A binder for this site on the acyl CoA binding protein of Talaromyces marneffei faces a mixed chemical problem. The largely helical surface sets aromatic and aliphatic side chains among several lysines and a glutamate, so covering its greasy parts also means accommodating nearby charges.

Target sequence: MSLQERFEQATIDVKKLNKCDNSEKLEFYGLFKQAKGETFDPKSKPSAFAFEAKYKHQAWEKVSHLSVEEAQEQYIELFEKLKAKYGLSDE

Starting nanobody: QVQLQESGGGLVQPGGSLRLSCSASGSLNNISMLGWYRQALGKQRELVANINFLGETVYIDSVKGRFTISRDNAKNMVYLQMNSLKPEDTAVYFCNAAIFLLNGLGDYEAYWGQGTQVTVSS

Modelled complex:
Amino acid sequence: MSLQERFEQATIDVKKLNKCDNSEKLEFYGLFKQAKGETFDPKSKPSAFAFEAKYKHQAWEKVSHLSVEEAQEQYIELFEKLKAKYGLSDE
Amino acid sequence: QVQLQESGGGLVQPGGSLRLSCSASGSLNNISMLGWYRQALGKQRELVANINFLGETVYIDSVKGRFTISRDNAKNMVYLQMNSLKPEDTAVYFCNAAIFLLNGLGDYEAYWGQGTQVTVSS
Repeated sequence: MSLQERFEQATIDVKKLNKCDNSEKLEFYGLFKQAKGETFDPKSKPSAFAFEAKYKHQAWEKVSHLSVEEAQEQYIELFEKLKAKYGLSDE
Repeated sequence: QVQLQESGGGLVQPGGSLRLSCSASGSLNNISMLGWYRQALGKQRELVANINFLGETVYIDSVKGRFTISRDNAKNMVYLQMNSLKPEDTAVYFCNAAIFLLNGLGDYEAYWGQGTQVTVSS
């Protein structure tokens, strides 16, 4: 399977993870945004009262230096690590 | 699904204190953000205070220095300590929880309690 195909499959299978904490969810979010080829805008910082938007912005910022391919690879790596550690639901 | 139940509201004189409590069904560790909102008669519901899964807090300016949000993960409880209460703090106070969805879009699901009345009156 190509990198793109493996990435797409991981984005489907991640919903089956038996465990995923808040930090890991944000890490997946940041990598997903970067892996889609969207451009991070550091000037679009949300207000302090928008906690969810603030943490999404920070999560993407952490990985905004990665290429699309690097972000896809890191997404897959995080998924495989959590799959190995916690397993997937059988659906 | 998270079920939230507030308690601790009541009638208090100006300058007094109240401690609101919110019990959550299930572990607080699964919740991304917890908060207190309030709605005064004839007004829209407004944020009062939030606490995230990292323990960071945010307050609206009108309550800074007077209100403190905290949580006890062992007891699955969220608190709002309200000191130096003023008549303008009179409102129904709602506990709120938000859980990030693992869908890559940054969506969250929000849960609300039924509210508890706080009345500050002489």

Residues are numbered sequentially along each chain, without an antibody numbering scheme. All structures and binding changes here are computational predictions, unconfirmed by measurement. Each variant adds substitutions to the parent sequence, the best nanobody so far, and is compared with it.

## Variant 1: S32V and L105P

S32V in CDR1 with L105P in CDR3 is predicted to diminish binding. In the parent, S32 hydrogen-bonds to target N22, while L105 only grazes target Y29 and K56. Valine lacks the hydroxyl and proline restricts the backbone, but the variant cannot be placed reliably, so the cause is unclear. The parent stays.

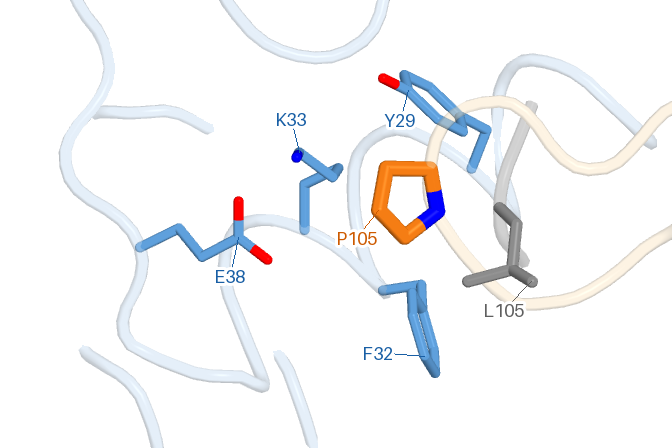
L105P near target Y29, F32, K33 and E38, with the old side chain gray, the new one orange and target residues blue. Each close-up shows one of several predicted models, with close polar atoms joined by dashes; a bond that most other predictions lack is treated as absent in the text.

## Variant 2: A98K and Y108F

With A98K and Y108F, both in CDR3, the nanobody is expected to be a stronger binder. A98 has no consistent contact, whereas K98 reaches target E52 and forms a salt bridge. F108 rests against the same glutamate as the tyrosine did, without the hydroxyl. The new charge pair is a plausible explanation, though neither substitution is tested alone. Both are carried forward.

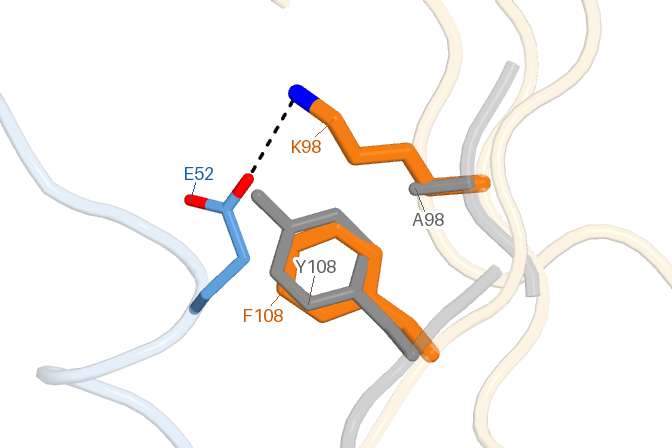
A98K and Y108F beside target E52.

## Variant 3: F100R and G106D

The CDR3 pair F100R and G106D is predicted to bind far worse. The parent's F100 lies against target K25, L26 and Y55, with a backbone hydrogen bond to K25, and G106 skims target Y29 and K56. No dependable model of the complex emerges. Charged groups may be costly to bury in this partly nonpolar stretch, and both are discarded.

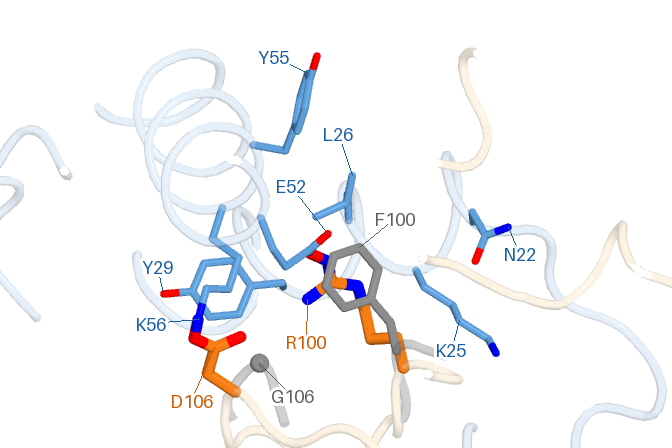
F100R and G106D with target N22, K25, L26, Y29, Y55 and K56.

## Variant 4: N30D and S32V

Combining N30D and S32V in CDR1 scores below the parent. Residue 30 goes from brushing target N22 to a salt bridge with target K25, while residue 32 trades its hydrogen bond to N22 for packing against N22 and target Y55. Framework residues L47 and I60 lose target F49. One possibility is that the branched valine shifts how the nanobody sits. The parent is retained.

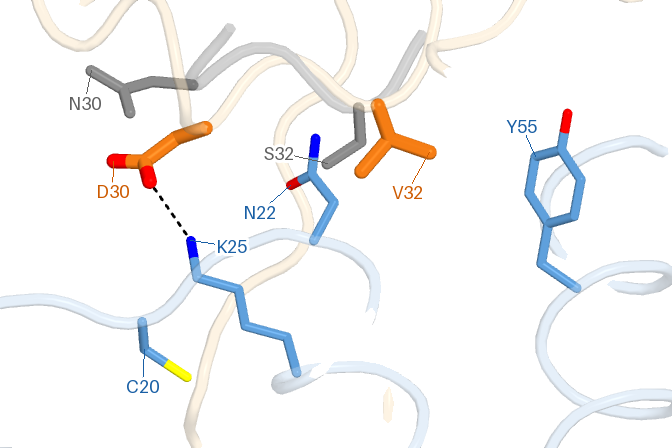
N30D and S32V near target C20, N22, K25 and Y55.

## Variant 5: G104E and G106L

Replacing the CDR3 glycines through G104E and G106L is predicted to boost binding. Both glycines make only glancing contact. E104 now forms a salt bridge with target K15 and leans on target F32. L106 nestles among target K25, L26, Y29 and K56, and its backbone hydrogen-bonds to K56, as does that of binder L105.

Lysine has a long hydrocarbon stem, so it can offer a surface to leucine as well as a charge to glutamate. These gains presumably outweigh the contacts lost between binder I60 and target F49 and in the packing of binder F100 against target K25. This variant becomes the parent.

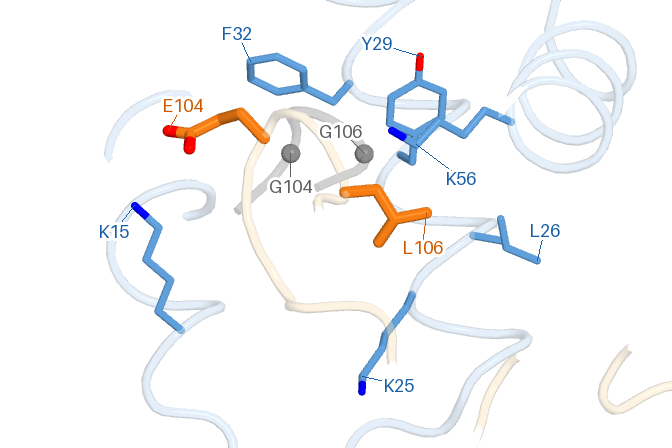
G104E and G106L among target K15, K25, L26, Y29, F32 and K56.

## Variant 6: M33L and F53R

M33L in CDR1 plus F53R in CDR2 is predicted to be severely damaging. M33 normally contacts target F51, E52 and Y55, and F53 covers target N22, S23 and L26. The variant's position on the target is uncertain. Leucine may fit less readily than flexible methionine, or arginine may be a poor replacement for the ring. Neither is kept.

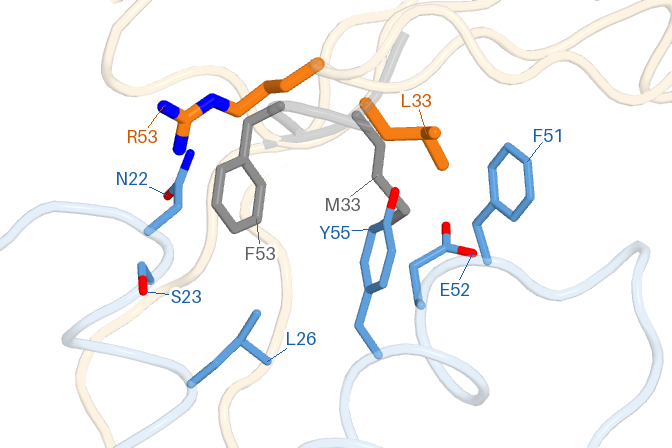
M33L and F53R with target N22, S23, L26, F51, E52 and Y55.

## Variant 7: F53L and L106I

The variant carrying F53L and L106I is expected to be a much weaker binder. It alters the ring over target N22, S23 and L26 and the leucine among target K25, L26, Y29 and K56, and yields no trustworthy complex. Both positions remain hydrophobic, which suggests that shape matters: leucine lacks a flat face, and isoleucine branches closer to the backbone. The parent is unchanged.

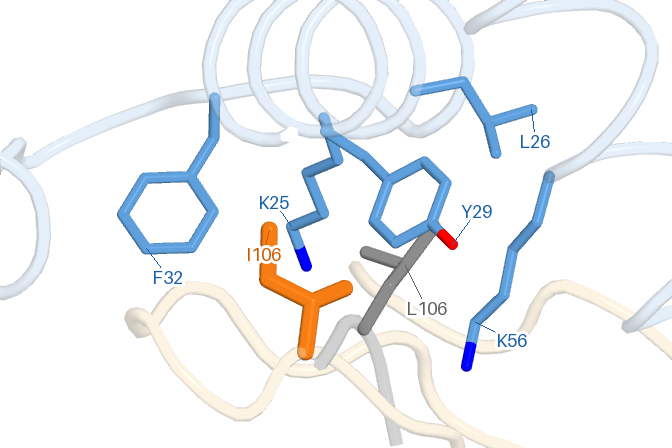
L106I beside target K25, L26, Y29, F32 and K56.

## Variant 8: N50G and F108K

N50G in CDR2 together with F108K scores far below the parent. Glycine removes the side chain that meets target F51, and lysine replaces the ring next to target E52. A charge pair might seem attractive there, but the binding geometry is too uncertain to show one, and lost packing at either position could be responsible. Both are dropped.

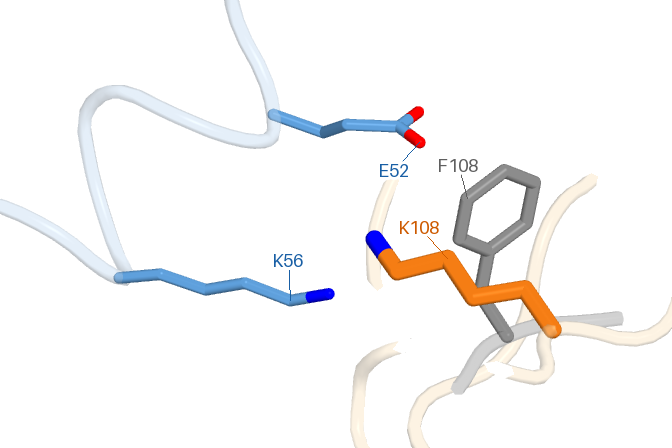
F108K near target E52 and K56.

## Variant 9: L102V and D107Y

Introducing L102V and D107Y into CDR3 is predicted to diminish binding sharply. L102 reaches in among target V14, C20, K25 and F28, while D107 has no regular partner on the target. The variant finds no convincing placement. Valine may be too short for that hollow, or the tyrosine may disturb the loop. The parent stands.

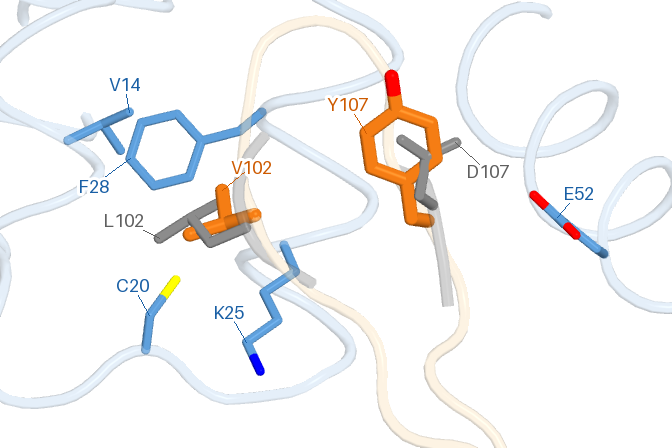
L102V and D107Y with target V14, C20, K25, F28 and E52.

## Variant 10: M33R and F53L

With M33R and F53L, the nanobody is predicted to bind much worse. Arginine brings a charge to the methionine's place by target F51, E52 and Y55, and leucine again replaces the ring over target N22, S23 and L26. No reliable arrangement results, and the pair is set aside. Every replacement of F53 so far has fared badly, although always alongside another substitution.

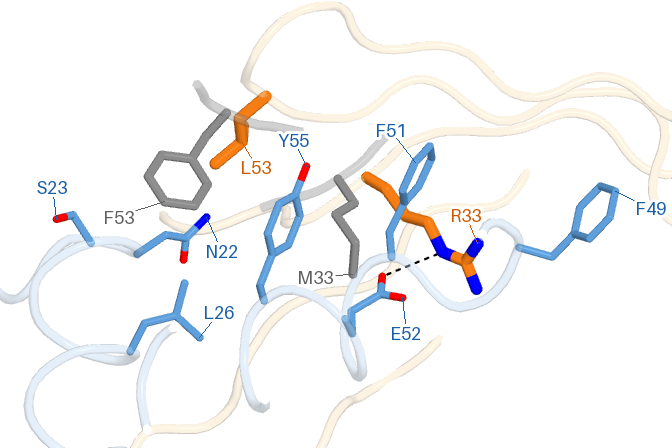
M33R and F53L near target N22, S23, L26, F51, E52 and Y55.

## Variant 11: N52D and F100M

N52D in CDR2 with F100M is predicted to be advantageous. D52 preserves the asparagine's hydrogen bond and packing with target Y55. M100 keeps the phenylalanine's contact with target L26 and backbone bond to target K25, and adds packing against N22 and K25. A flexible, uncharged chain may follow this surface better than a ring, though the aspartate could also help near the target's lysines. Both enter the parent sequence.

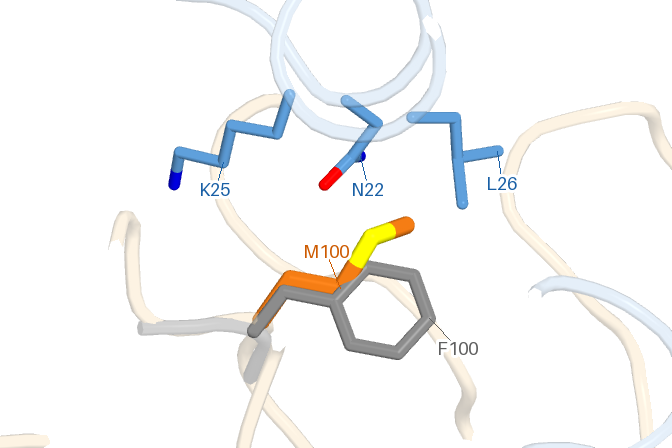
F100M against target N22, K25 and L26.

## Variant 12: S32D and L106F

S32D and L106F together are predicted to be tolerated, with about the same binding. D32 exchanges the serine's hydrogen bond to target N22 for a salt bridge with K25 and a hydrogen bond and packing with Y55. F106 keeps target Y29 but turns from K25 and L26 toward F28 and F32, with a backbone bond to K56.

Elsewhere, binder N29, M33 and L54 gain contacts, while D52 loses its hydrogen bond to target Y55, F53 loses target L26 and M100 loses target N22. The gains and losses appear to cancel, so the parent stays.

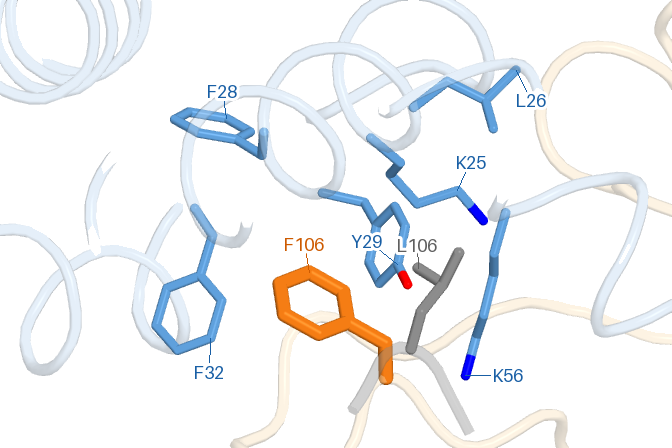
L106F among target K25, L26, F28, Y29, F32 and K56.

## Variant 13: S32A and V58I

Pairing S32A with V58I in CDR2 scores above the parent. Alanine gives up the hydrogen bond to target N22 and hardly meets it, so that bond seems dispensable. I58 retains the valine's contacts with target F49 and F51 and extends to A48. Its extra carbon plausibly covers this nonpolar patch more fully. Both substitutions are adopted.

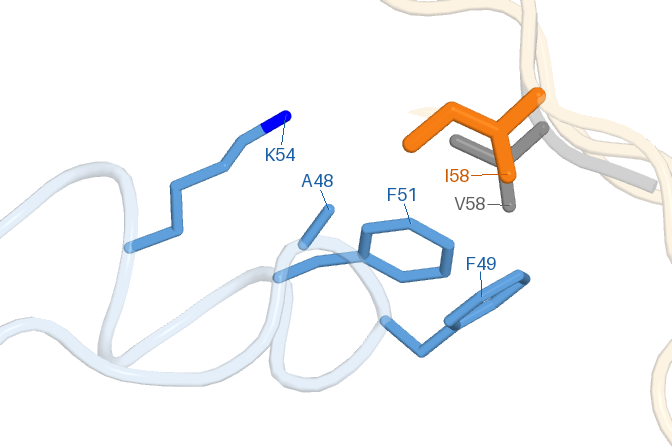
V58I beside target A48, F49, F51 and K54.

## Variant 14: A32V and M33S

The CDR1 substitutions A32V and M33S are expected to give a weaker binder. V32 meets target Y55 where alanine only skimmed N22, and binder F108 also gains Y55. However, S33 scarcely reaches Y55 and leaves target F51, both of which methionine covered. That loss may explain the decline, but valine at 32 has also accompanied a decline each time it has appeared. The parent is kept.

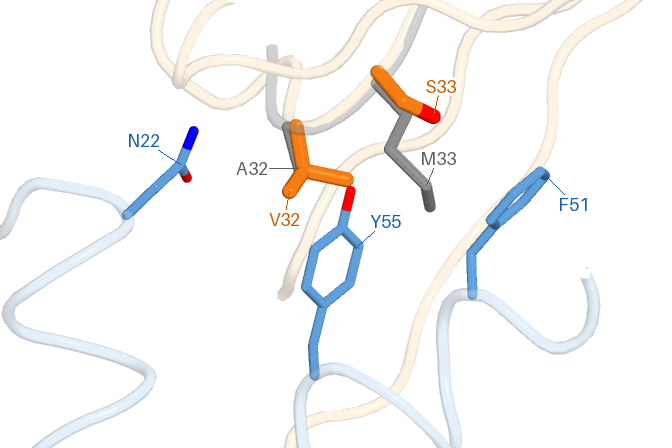
A32V and M33S near target N22, F51 and Y55.

## Variant 15: N50I and F108R

N50I combined with F108R is predicted to be highly damaging. I50 still meets target F51, and R108 stays against target E52 while adding a salt bridge. Binder M33 gains E52, and binder L47 loses F51. These modest changes do not explain so large a drop, but they show that an added salt bridge is no guarantee of a better prediction. Neither substitution is retained.

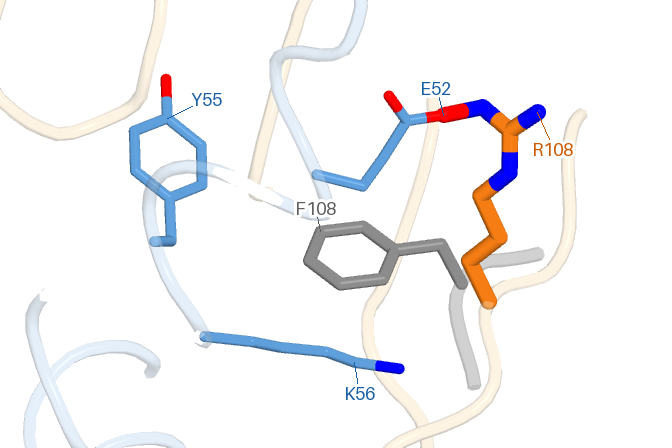
F108R near target E52, Y55 and K56.

## Variant 16: L54R and L105P

L54R in CDR2 with L105P scores about level with the parent. L54 has no lasting contact, whereas R54 hydrogen-bonds to target Q58 but approaches the like charge of target K62. Proline, which has no backbone NH, loses the leucine's hydrogen bond to target K56 and instead rests against Y29 and F32. Binder F108 gains target Y55, while L102 loses target C20 and L106 loses target L26. The exchange seems even, and the parent remains.

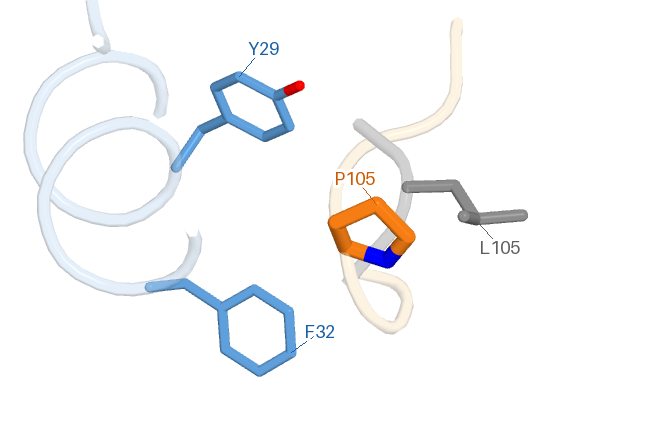
L105P against target Y29 and F32.

## What this target wants

Variant 13 is the best design overall and is predicted to bind far better than the starting nanobody. It carries S32A, N52D, V58I, A98K, F100M, G104E, G106L and Y108F.

Final sequence: QVQLQESGGGLVQPGGSLRLSCSASGSLNNIAMLGWYRQALGKQRELVANIDFLGETIYIDSVKGRFTISRDNAKNMVYLQMNSLKPEDTAVYFCNAKIMLLNELLDFEAYWGQGTQVTVSS

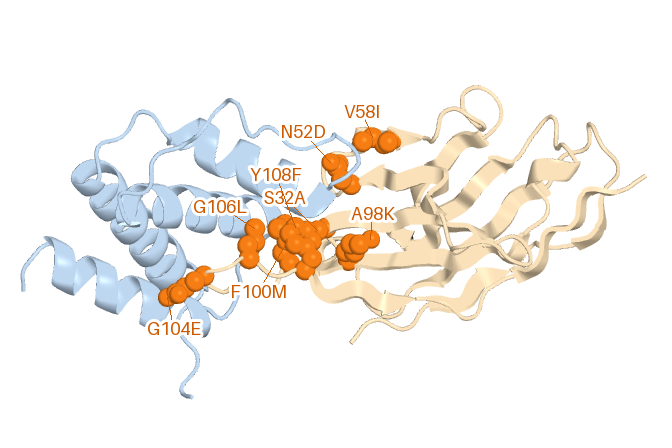
The final complex, with the target pale blue, the binder pale orange and side chains that differ from the start as orange spheres.

The predictions favor a CDR3 that spreads well-fitted nonpolar side chains over the target's helices: methionine at 100 against N22, K25 and L26, leucine at 102 among V14, C20, K25 and F28, and leucine at 106 by L26, Y29 and the lysine stems. Binder F108 rests beside target E52. Backbone hydrogen bonds link binder N29 and I31 to target N22, M100 to target K25, and L105 to target K56.

On the target's aromatic patch of F49, F51 and Y55, the favored binder residues are hydrophobic M33, L47 and I58, with N50 against F51 and D52 hydrogen-bonded to Y55. The models also favor keeping the ring of binder F53 over target L26 and a small residue at 32. Lysine at 98 and glutamate at 104 arrive in improved variants, but their salt bridges are not evident in the final model, so their value is less certain.

The predictions argue against valine at 32, shortening L102, isoleucine or aspartate at 106, and replacing M33, N50 or F53. They likewise disfavor positive charge in place of the nonpolar residues at 33, 53, 100 and 108. Because every substitution comes paired with another, these are warnings drawn from combinations rather than verdicts on single residues.